A polar, lysine-rich protein surface poses an awkward chemical problem. Its charged and hydrogen-bonding groups are already well served by water, so a binder has to replace each partner it displaces with one at least as good. That was the task for a 76-residue minibinder aimed at an arsenate reductase from Campylobacterales. Every structure and every effect on binding described here was calculated, and none was measured.

The target sequence: MKLYGIINCGSVKKAMNFLDSRHIKYEFIDLKKQPPHIDKITSWVKKAGVDVVLNTKGMTYKKLSLAKENLTQEQKIQKMSEFPLLIKRPVIEYNENLIIGFDEIHYQNIFG

The starting binder: QDLSEEFLELLKDIDDYDVEDMTMDDFEDMRDDLRQFKDEFTRREIRKLKKKLKKMKKKYKKLMKKLKKKKKKKKQ

Predicted structure:
């Protein structure tokens, strides 16, 4: 199981604390130090939809003024490869599933 | 000392957020993004963004409290 995020992010800390409390093993991948390749982001978008993967509520989205640009899905994927903070955090790859963001109830349903 | 045009545009664009459509996790995401801006904005600019976010969060909590009261009255 791989968990993508940023160390001092509140939602990532909540996810890691949840998994650690249940003794669930994962590999942490830092989005800034090891930015995902565009192929990885493309696979996430195909699985979950670009509106699920792209963080439009963060300040990075506003800072880049992306709401004004009428971007295509491919352009959004390109932007996420250039600016990994545009990716919702955390991203968990678990078996064949992709889990995006932290929701305690959703995590309880998945991980028990 | 002067506030950058990029900062002023960001501060203006933050006002476009509709607090009614946000969650507490959205405010955490915004705060976490601010931590990543340390190299792009001055300490003064970051402080102003944190104050803005704090005010928005306060408005959000007030609104949720009002909506909770309205929901209880409707069920009566």
């Amino acid at each position: 199981m791989k968990l993508y995020g940023i160390i001092n992010c509140g939602s990532v800390k909540k996810a890691m604390n949840f998994l650690d409390s249940r003794h669930i093993k994962y590999e942490f991948i830092d989005l800034k130090k090891q930015p995902p390749h565009i192929d990885k982001i493309t696979s996430w978008v195909k699985k979950a939809g670009v509106d699920v993967v792209l963080n439009t509520k963060g300040m990075t989205y506003k800072k880049l003024s992306l709401a004004k640009e009428n971007l295509t899905q491919e352009q959004k994927i390109q932007k996420m490869s250039e600016f990994p903070l545009l990716i919702k955090r955390p991203v968990i790859e678990y078996n064949e599933n992709l889990i995006i963001g932290f929701d305690e109830i959703h995590y309880q349903n998945i991980f028990g | 000392q002067d506030l950058s045009e990029e900062f002023l545009e960001l501060l203006k664009d933050i006002d476009d957020y509709d607090v009614e459509d946000m969650t507490m996790d959205d405010f955490e995401d915004m705060r976490d993004d601010l931590r990543q801006f340390k190299d792009e904005f001055t300490r003064r600019e970051i402080r102003k963004l944190k104050k803005k976010l704090k005010k928005m969060k306060k408005k959000y909590k007030k609104l949720m409290k009002k909506l909770k009261k309205k929901k209880k009255k409707k069920k009566q």

Each mutant was built on the baseline, meaning the best design so far, and compared with it. All mutations were in the binder.

The starting design had no dependable placement on the target, so none of its residues could be assigned contacts. The first mutant, D29N+D33R, removed two acids from helix 2. It was predicted to weaken binding. Its placement was also uncertain, which left no contacts to explain the result.

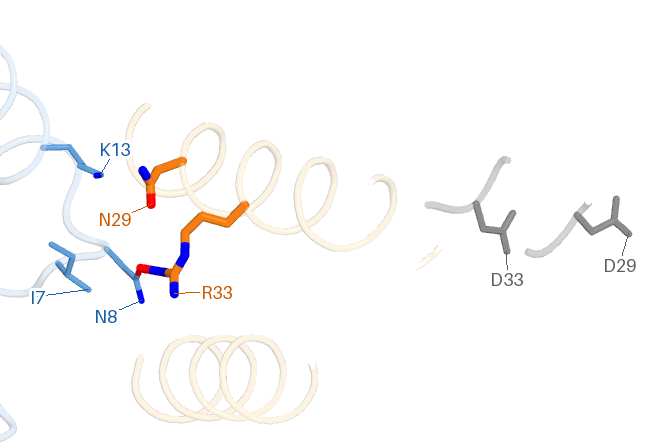
D29N and D33R near target I7, N8 and K13, with the old binder overlaid on the new pose, old side chains in gray, new ones in orange and target residues in blue. Here and below, any dashes link polar atoms that lie close in one sampled model; only those that persist from model to model count as bonds in the text.

D16Y+F41Y put tyrosines in helix 1 and in the loop after helix 2, at positions with no known partners. It came out behind in the prediction, and the model still could not settle on a binding mode.

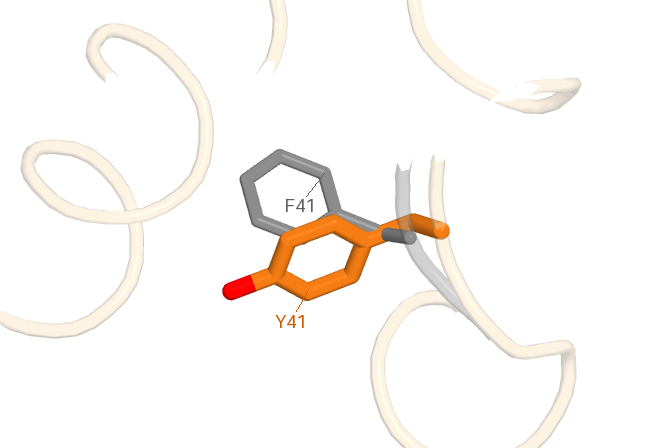
F41Y, with the old binder overlaid on the new pose and no target residue close enough to draw.

I14V+F41H trimmed a helix 1 side chain and made the same loop position more polar. Predicted binding was worse. With neither version reliably docked, the cause remained unknown.

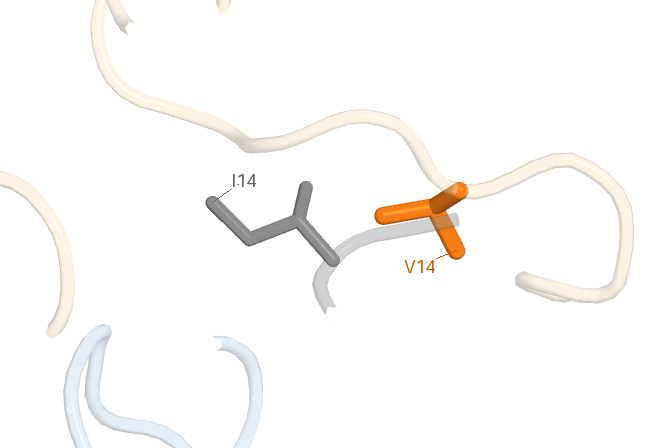
I14V, with the old binder overlaid on the new pose and no target residue near enough to show.

L10F+D26A+M30E enlarged a hydrophobic residue in helix 1, while helix 2 lost one acid and gained another. This mutant was predicted to bind worse, again without a trustworthy interface to inspect.

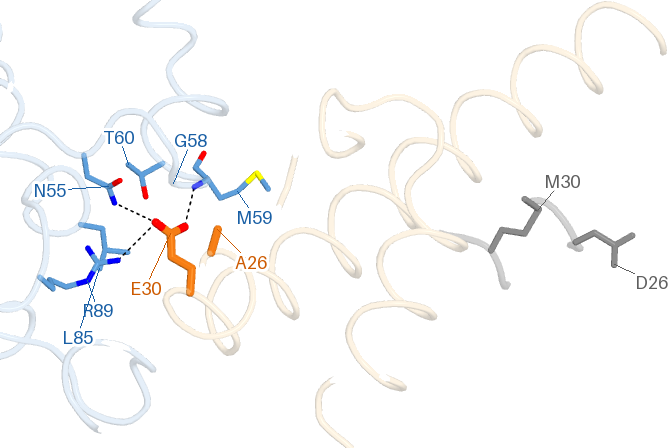
M30E and D26A beside target N55, G58, M59, T60, L85 and R89, with the old binder overlaid on the new pose.

D16L+E28I+R35W exchanged three charged residues, none with assignable contacts, for hydrophobic ones. The prediction put it behind the start. The added greasy surface produced no definite pose.

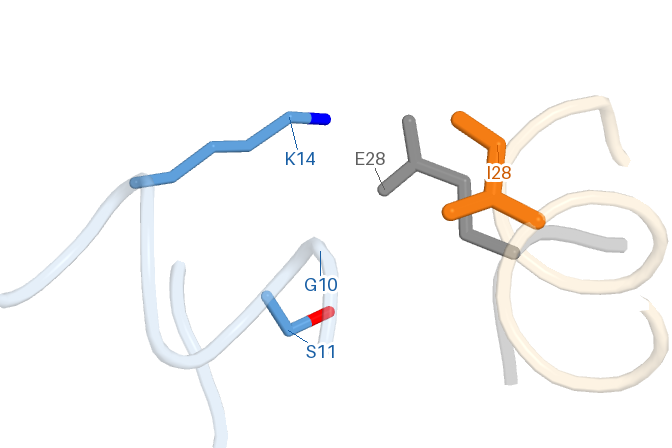
E28I with target G10, S11 and K14.

D25N+D29N turned two aspartates, a turn apart in helix 2 and without established partners, into amides. It was predicted to strengthen binding and became the baseline, now with a well-defined pose. N25 hydrogen-bonded to target S11 and to the backbone of target R89 and F102, and lay against target G101. N29 also bonded to target S11 and made backbone hydrogen bonds with target R89.

Asparagine is about the size of aspartate, but it can donate hydrogen bonds as well as accept them, which probably suited this stretch of exposed backbone. D29N had already appeared in a losing combination with D33R, so its effect could not be judged apart from its company.

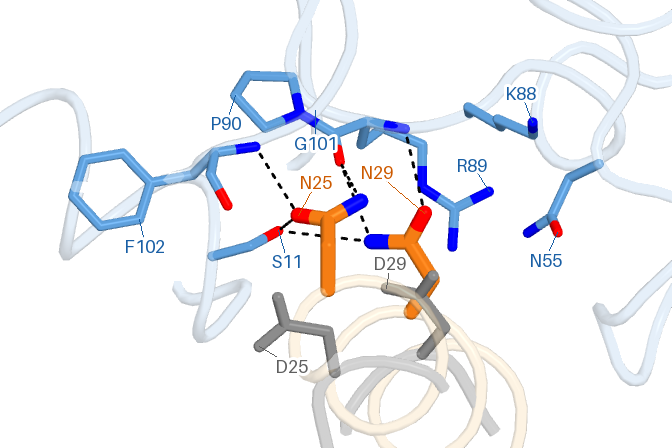
D25N and D29N among target S11, N55, K88, R89, P90, G101 and F102.

E28D+R35I altered two more helix 2 residues. E28 had rested on target G10 and S11 and formed a salt bridge with target K14, while R35 had bonded to the backbone of target N8. Predicted binding was essentially unchanged, and the baseline stayed. The shorter D28 kept the glutamate's contacts, I35 found no lasting partner, and binder M22 slipped off target K57. The bond to target N8 may have been worth little, or its loss may have been offset.

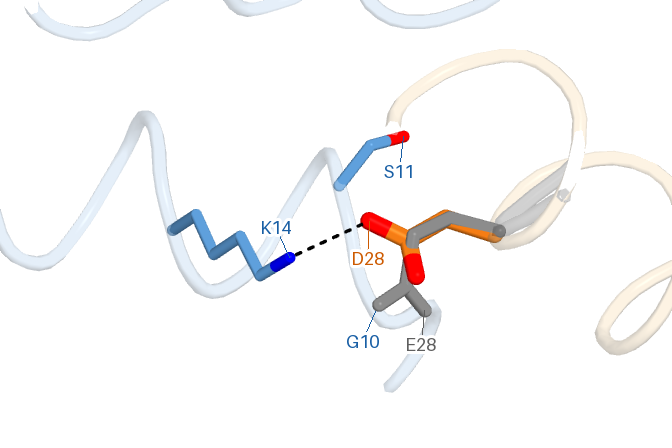
E28D beside target G10, S11 and K14.

M22Y+E28D+D32S combined the same shortened acid with two other changes. M22, in the loop before helix 2, had leaned on target K57. D32 had touched target C9 and bonded to the backbone of target G10. The mutant came out ahead in the prediction, and all three mutations were carried forward.

Y22 stayed against target K57. D28 kept its salt bridge and added hydrogen bonds to target S11, which binder N29 let go. S32 remained beside target C9 and bonded to target R89. Smaller side chains may have let helix 2 fit this region more closely, though no single mutation could be credited.

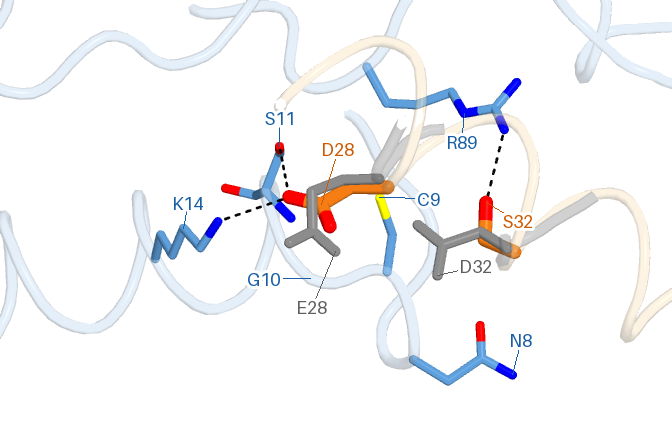
E28D and D32S with target N8, C9, G10, S11, K14 and R89.

L10M+N25D+R35Q changed the leucine touching target K62, the asparagine bonded to target S11, R89 and F102, and the arginine bonded to target N8. It was predicted to bind far worse. M10 reached target M59 as well as K62, but Q35 only grazed target N8, and D25 lost the bond to the target R89 backbone. An aspartate side chain cannot donate to a backbone carbonyl, which made position 25 a plausible culprit among the three.

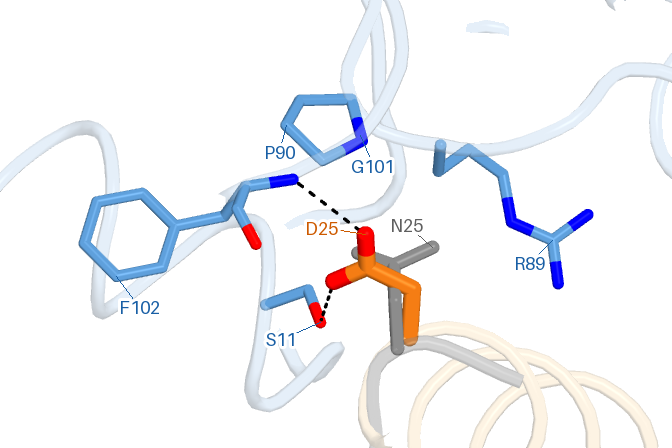
N25D with target S11, R89, P90, G101 and F102.

S32N+D33R replaced neighbors in helix 2. S32 had contacted target C9 and R89. D33 had formed a salt bridge with target R89 and hydrogen bonds to target T60 and the backbone of target M59 and T60. The mutant fell far behind in the prediction and lost its defined pose. Arginine at 33 would have faced another arginine and could not have accepted those hydrogen bonds, a likely reason for the decline.

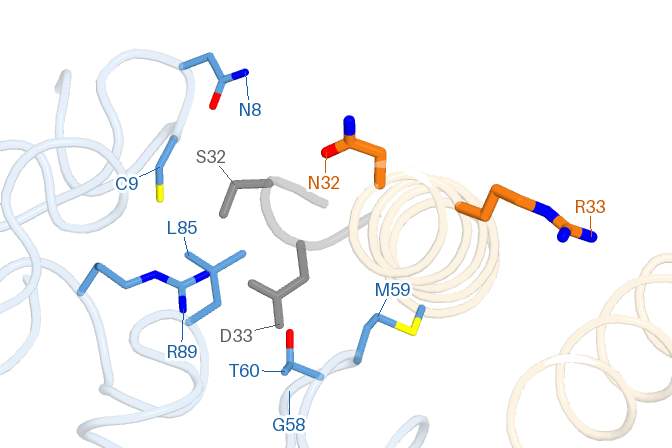
S32N and D33R overlaid on the earlier design's pose, with target N8, C9, G58, M59, T60, L85 and R89.

D28N+S32K+D33W changed those same two residues along with the acid paired with target K14. It was predicted to weaken binding sharply, and no reliable pose survived. Both acids were gone, a lysine had been put where serine met target R89, and a bulky ring had replaced a small polar group. Any of these could have contributed.

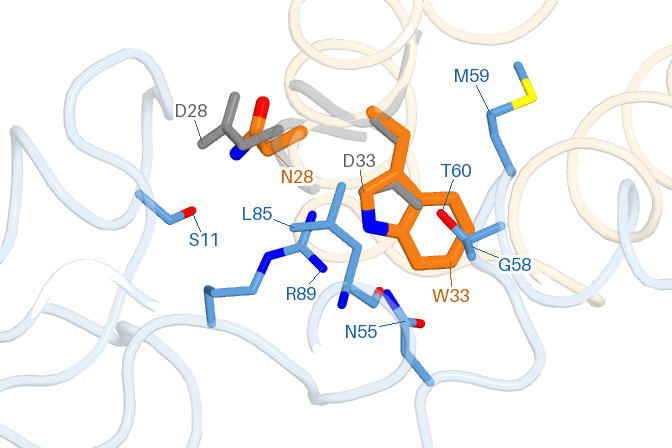
D28N and D33W overlaid on the earlier design's pose, with target S11, N55, G58, M59, T60, L85 and R89.

S4A+D21K involved two loop residues. S4 had no consistent target contact, and D21 bonded to target K57 through its own backbone. Predicted binding was much worse, and the placement became uncertain. Lysine has the same backbone as aspartate, so repulsion from target K57 seemed a likelier cause than that bond, although S4A could not be excluded.

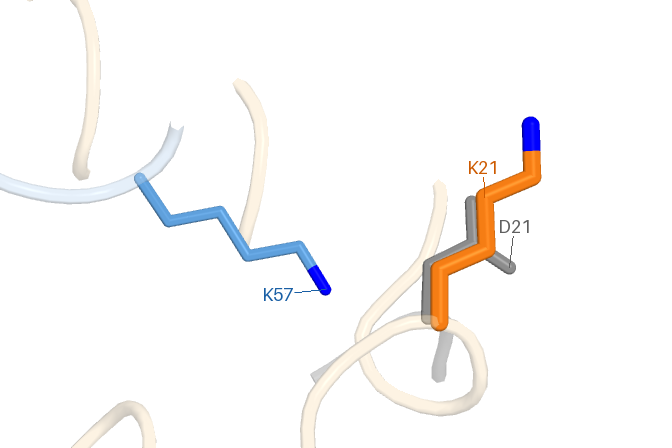
D21K next to target K57.

Y22V+M30I put beta-branched side chains in place of the tyrosine on target K57 and the methionine on target M59. This mutant came out well behind in the prediction. V22 hardly reached target K57, while I30 touched both target K57 and M59. Helix 1 gained contacts, but binder S32 lost its bond to target R89 and binder F41 left target K63. The shorter, stiffer side chains may have shifted the binder into a poorer fit.

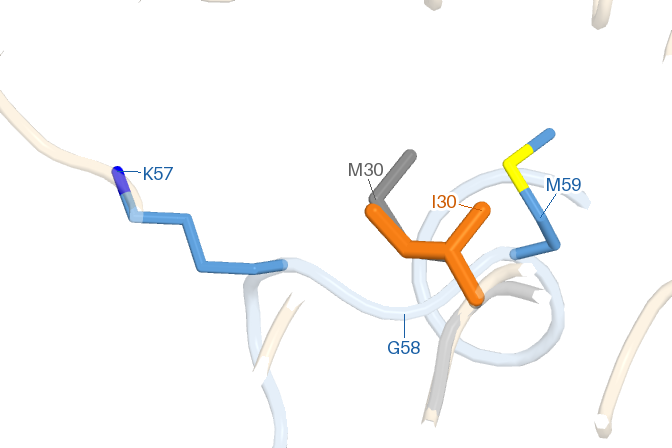
M30I with target K57, G58 and M59.

D13N+D33A neutralized an aspartate in helix 1 that lay against target K62, together with the aspartate engaging target M59, T60 and R89. It was predicted to bind much worse and had no dependable pose. Alanine adds neither bulk nor positive charge, so the result suggested that losing the D33 carboxylate was costly in itself.

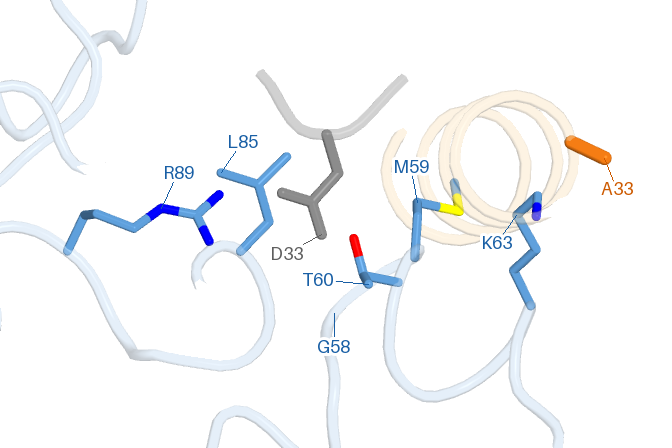
D33A overlaid on the earlier design's pose, with target G58, M59, T60, K63, L85 and R89.

D13N+I14V paired the same change beside target K62 with a trim of the isoleucine that rested on target M59. It was predicted to strengthen binding and became the baseline. N13 hydrogen-bonded to target S65 and the backbone of target K62, and V14 touched both target M59 and K62, although binder E6 lost a salt bridge to target K63. Helix 1 may have sat more snugly. I14V had been in a losing mutant before there was a defined pose, so context probably mattered. The result also pointed to D33A as the harmful half of the previous pair.

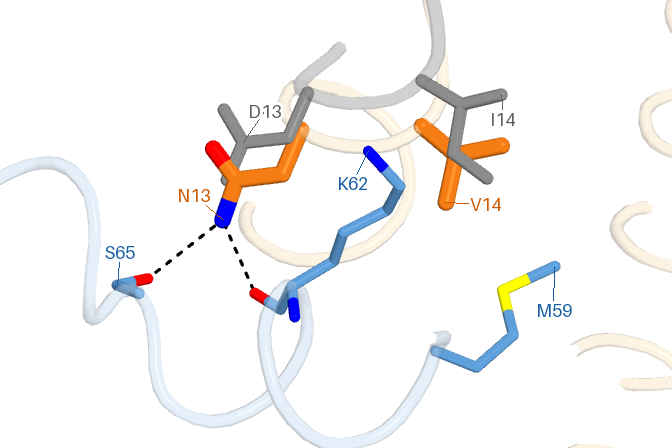
D13N and I14V with target M59, K62 and S65.

F37M+K52A replaced a helix 2 phenylalanine that lay on target M59 and K63, and a helix 3 lysine with no steady partner. The prediction put it ahead, and both mutations were kept. M37 held the same partners, and A52 made no lasting contact. The binder's N-terminal end rearranged: S4 engaged target K62 and K63 and E5 reached target K68, while L10 left target K62 and K63 and N13 lost its backbone bond. A flexible methionine may have allowed this shift, or removing a lysine may have eased repulsion from the basic site.

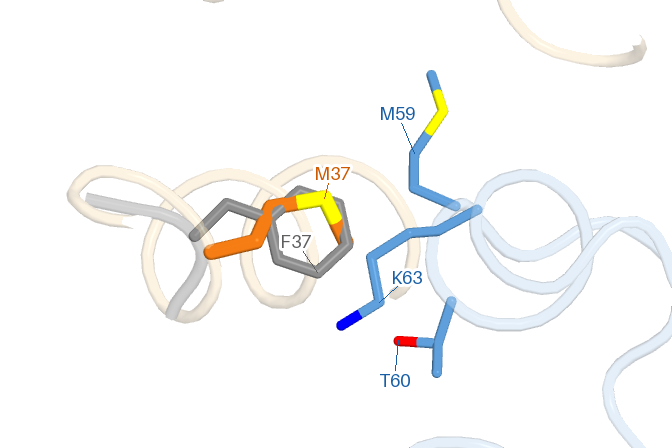
F37M with target M59, T60 and K63.

E9K+D21K reversed two charges, one at a helix 1 glutamate with no steady contact and one at the aspartate whose backbone bonded to target K57. It was predicted to weaken binding greatly. K21 kept that bond and K9 found no partner, but the contacts of binder S4 and E5 disappeared. Both mutants containing D21K had now fared badly, consistent with a penalty for positive charge near the target's lysines, though it was never tried alone.

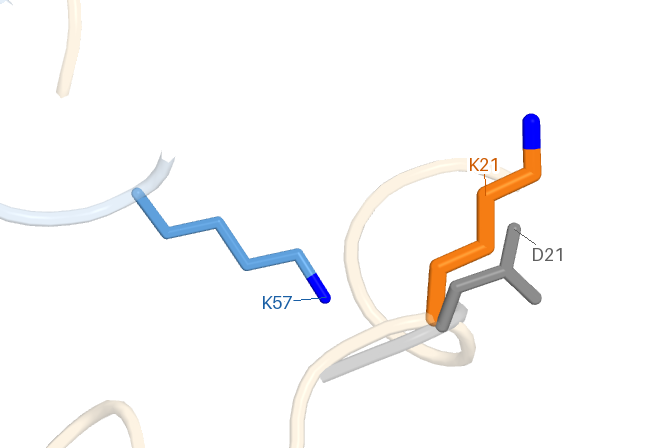
D21K alongside target K57.

The best design overall was the baseline carrying D13N+I14V+M22Y+D25N+E28D+D29N+D32S+F37M+K52A. It had a well-defined modelled interface and was predicted to bind far better than the start.

Its sequence: QDLSEEFLELLKNVDDYDVEDYTMNDFDNMRSDLRQMKDEFTRREIRKLKKALKKMKKKYKKLMKKLKKKKKKKKQ

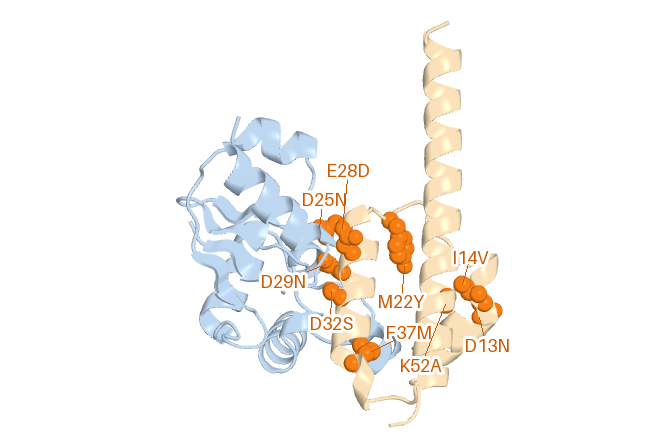
The whole final complex, with the target in pale blue, the binder in pale orange and the side chains that differ from the start as orange spheres.

The predictions favored a binder whose helix 2 carried the interface on short polar side chains. The best-supported of these was D33, bonded to target M59, T60 and R89, since every mutant that replaced it lost ground. Around it, the favored residues were asparagines at 25 and 29 for the target backbone near R89 and F102, an acid at 28 for target K14, and a small serine at 32 beside target C9. Binder F7, L10, M30, L34, M37 and L53 supplied hydrophobic cover for target M59. At the edges, Y22 lay on target K57, and the acids E5, D26 and E40 paired with target K68, K57 and K63.

The predictions argued against new positive charge at 21, 32 or 33, a return to aspartate at 25, and the beta-branched pair at 22 and 30, though each was seen only in combination. On this basic site they favored acids where a positive group or hydrogen-bond donors were within reach, and neutral amides against the exposed backbone near target R89 and F102.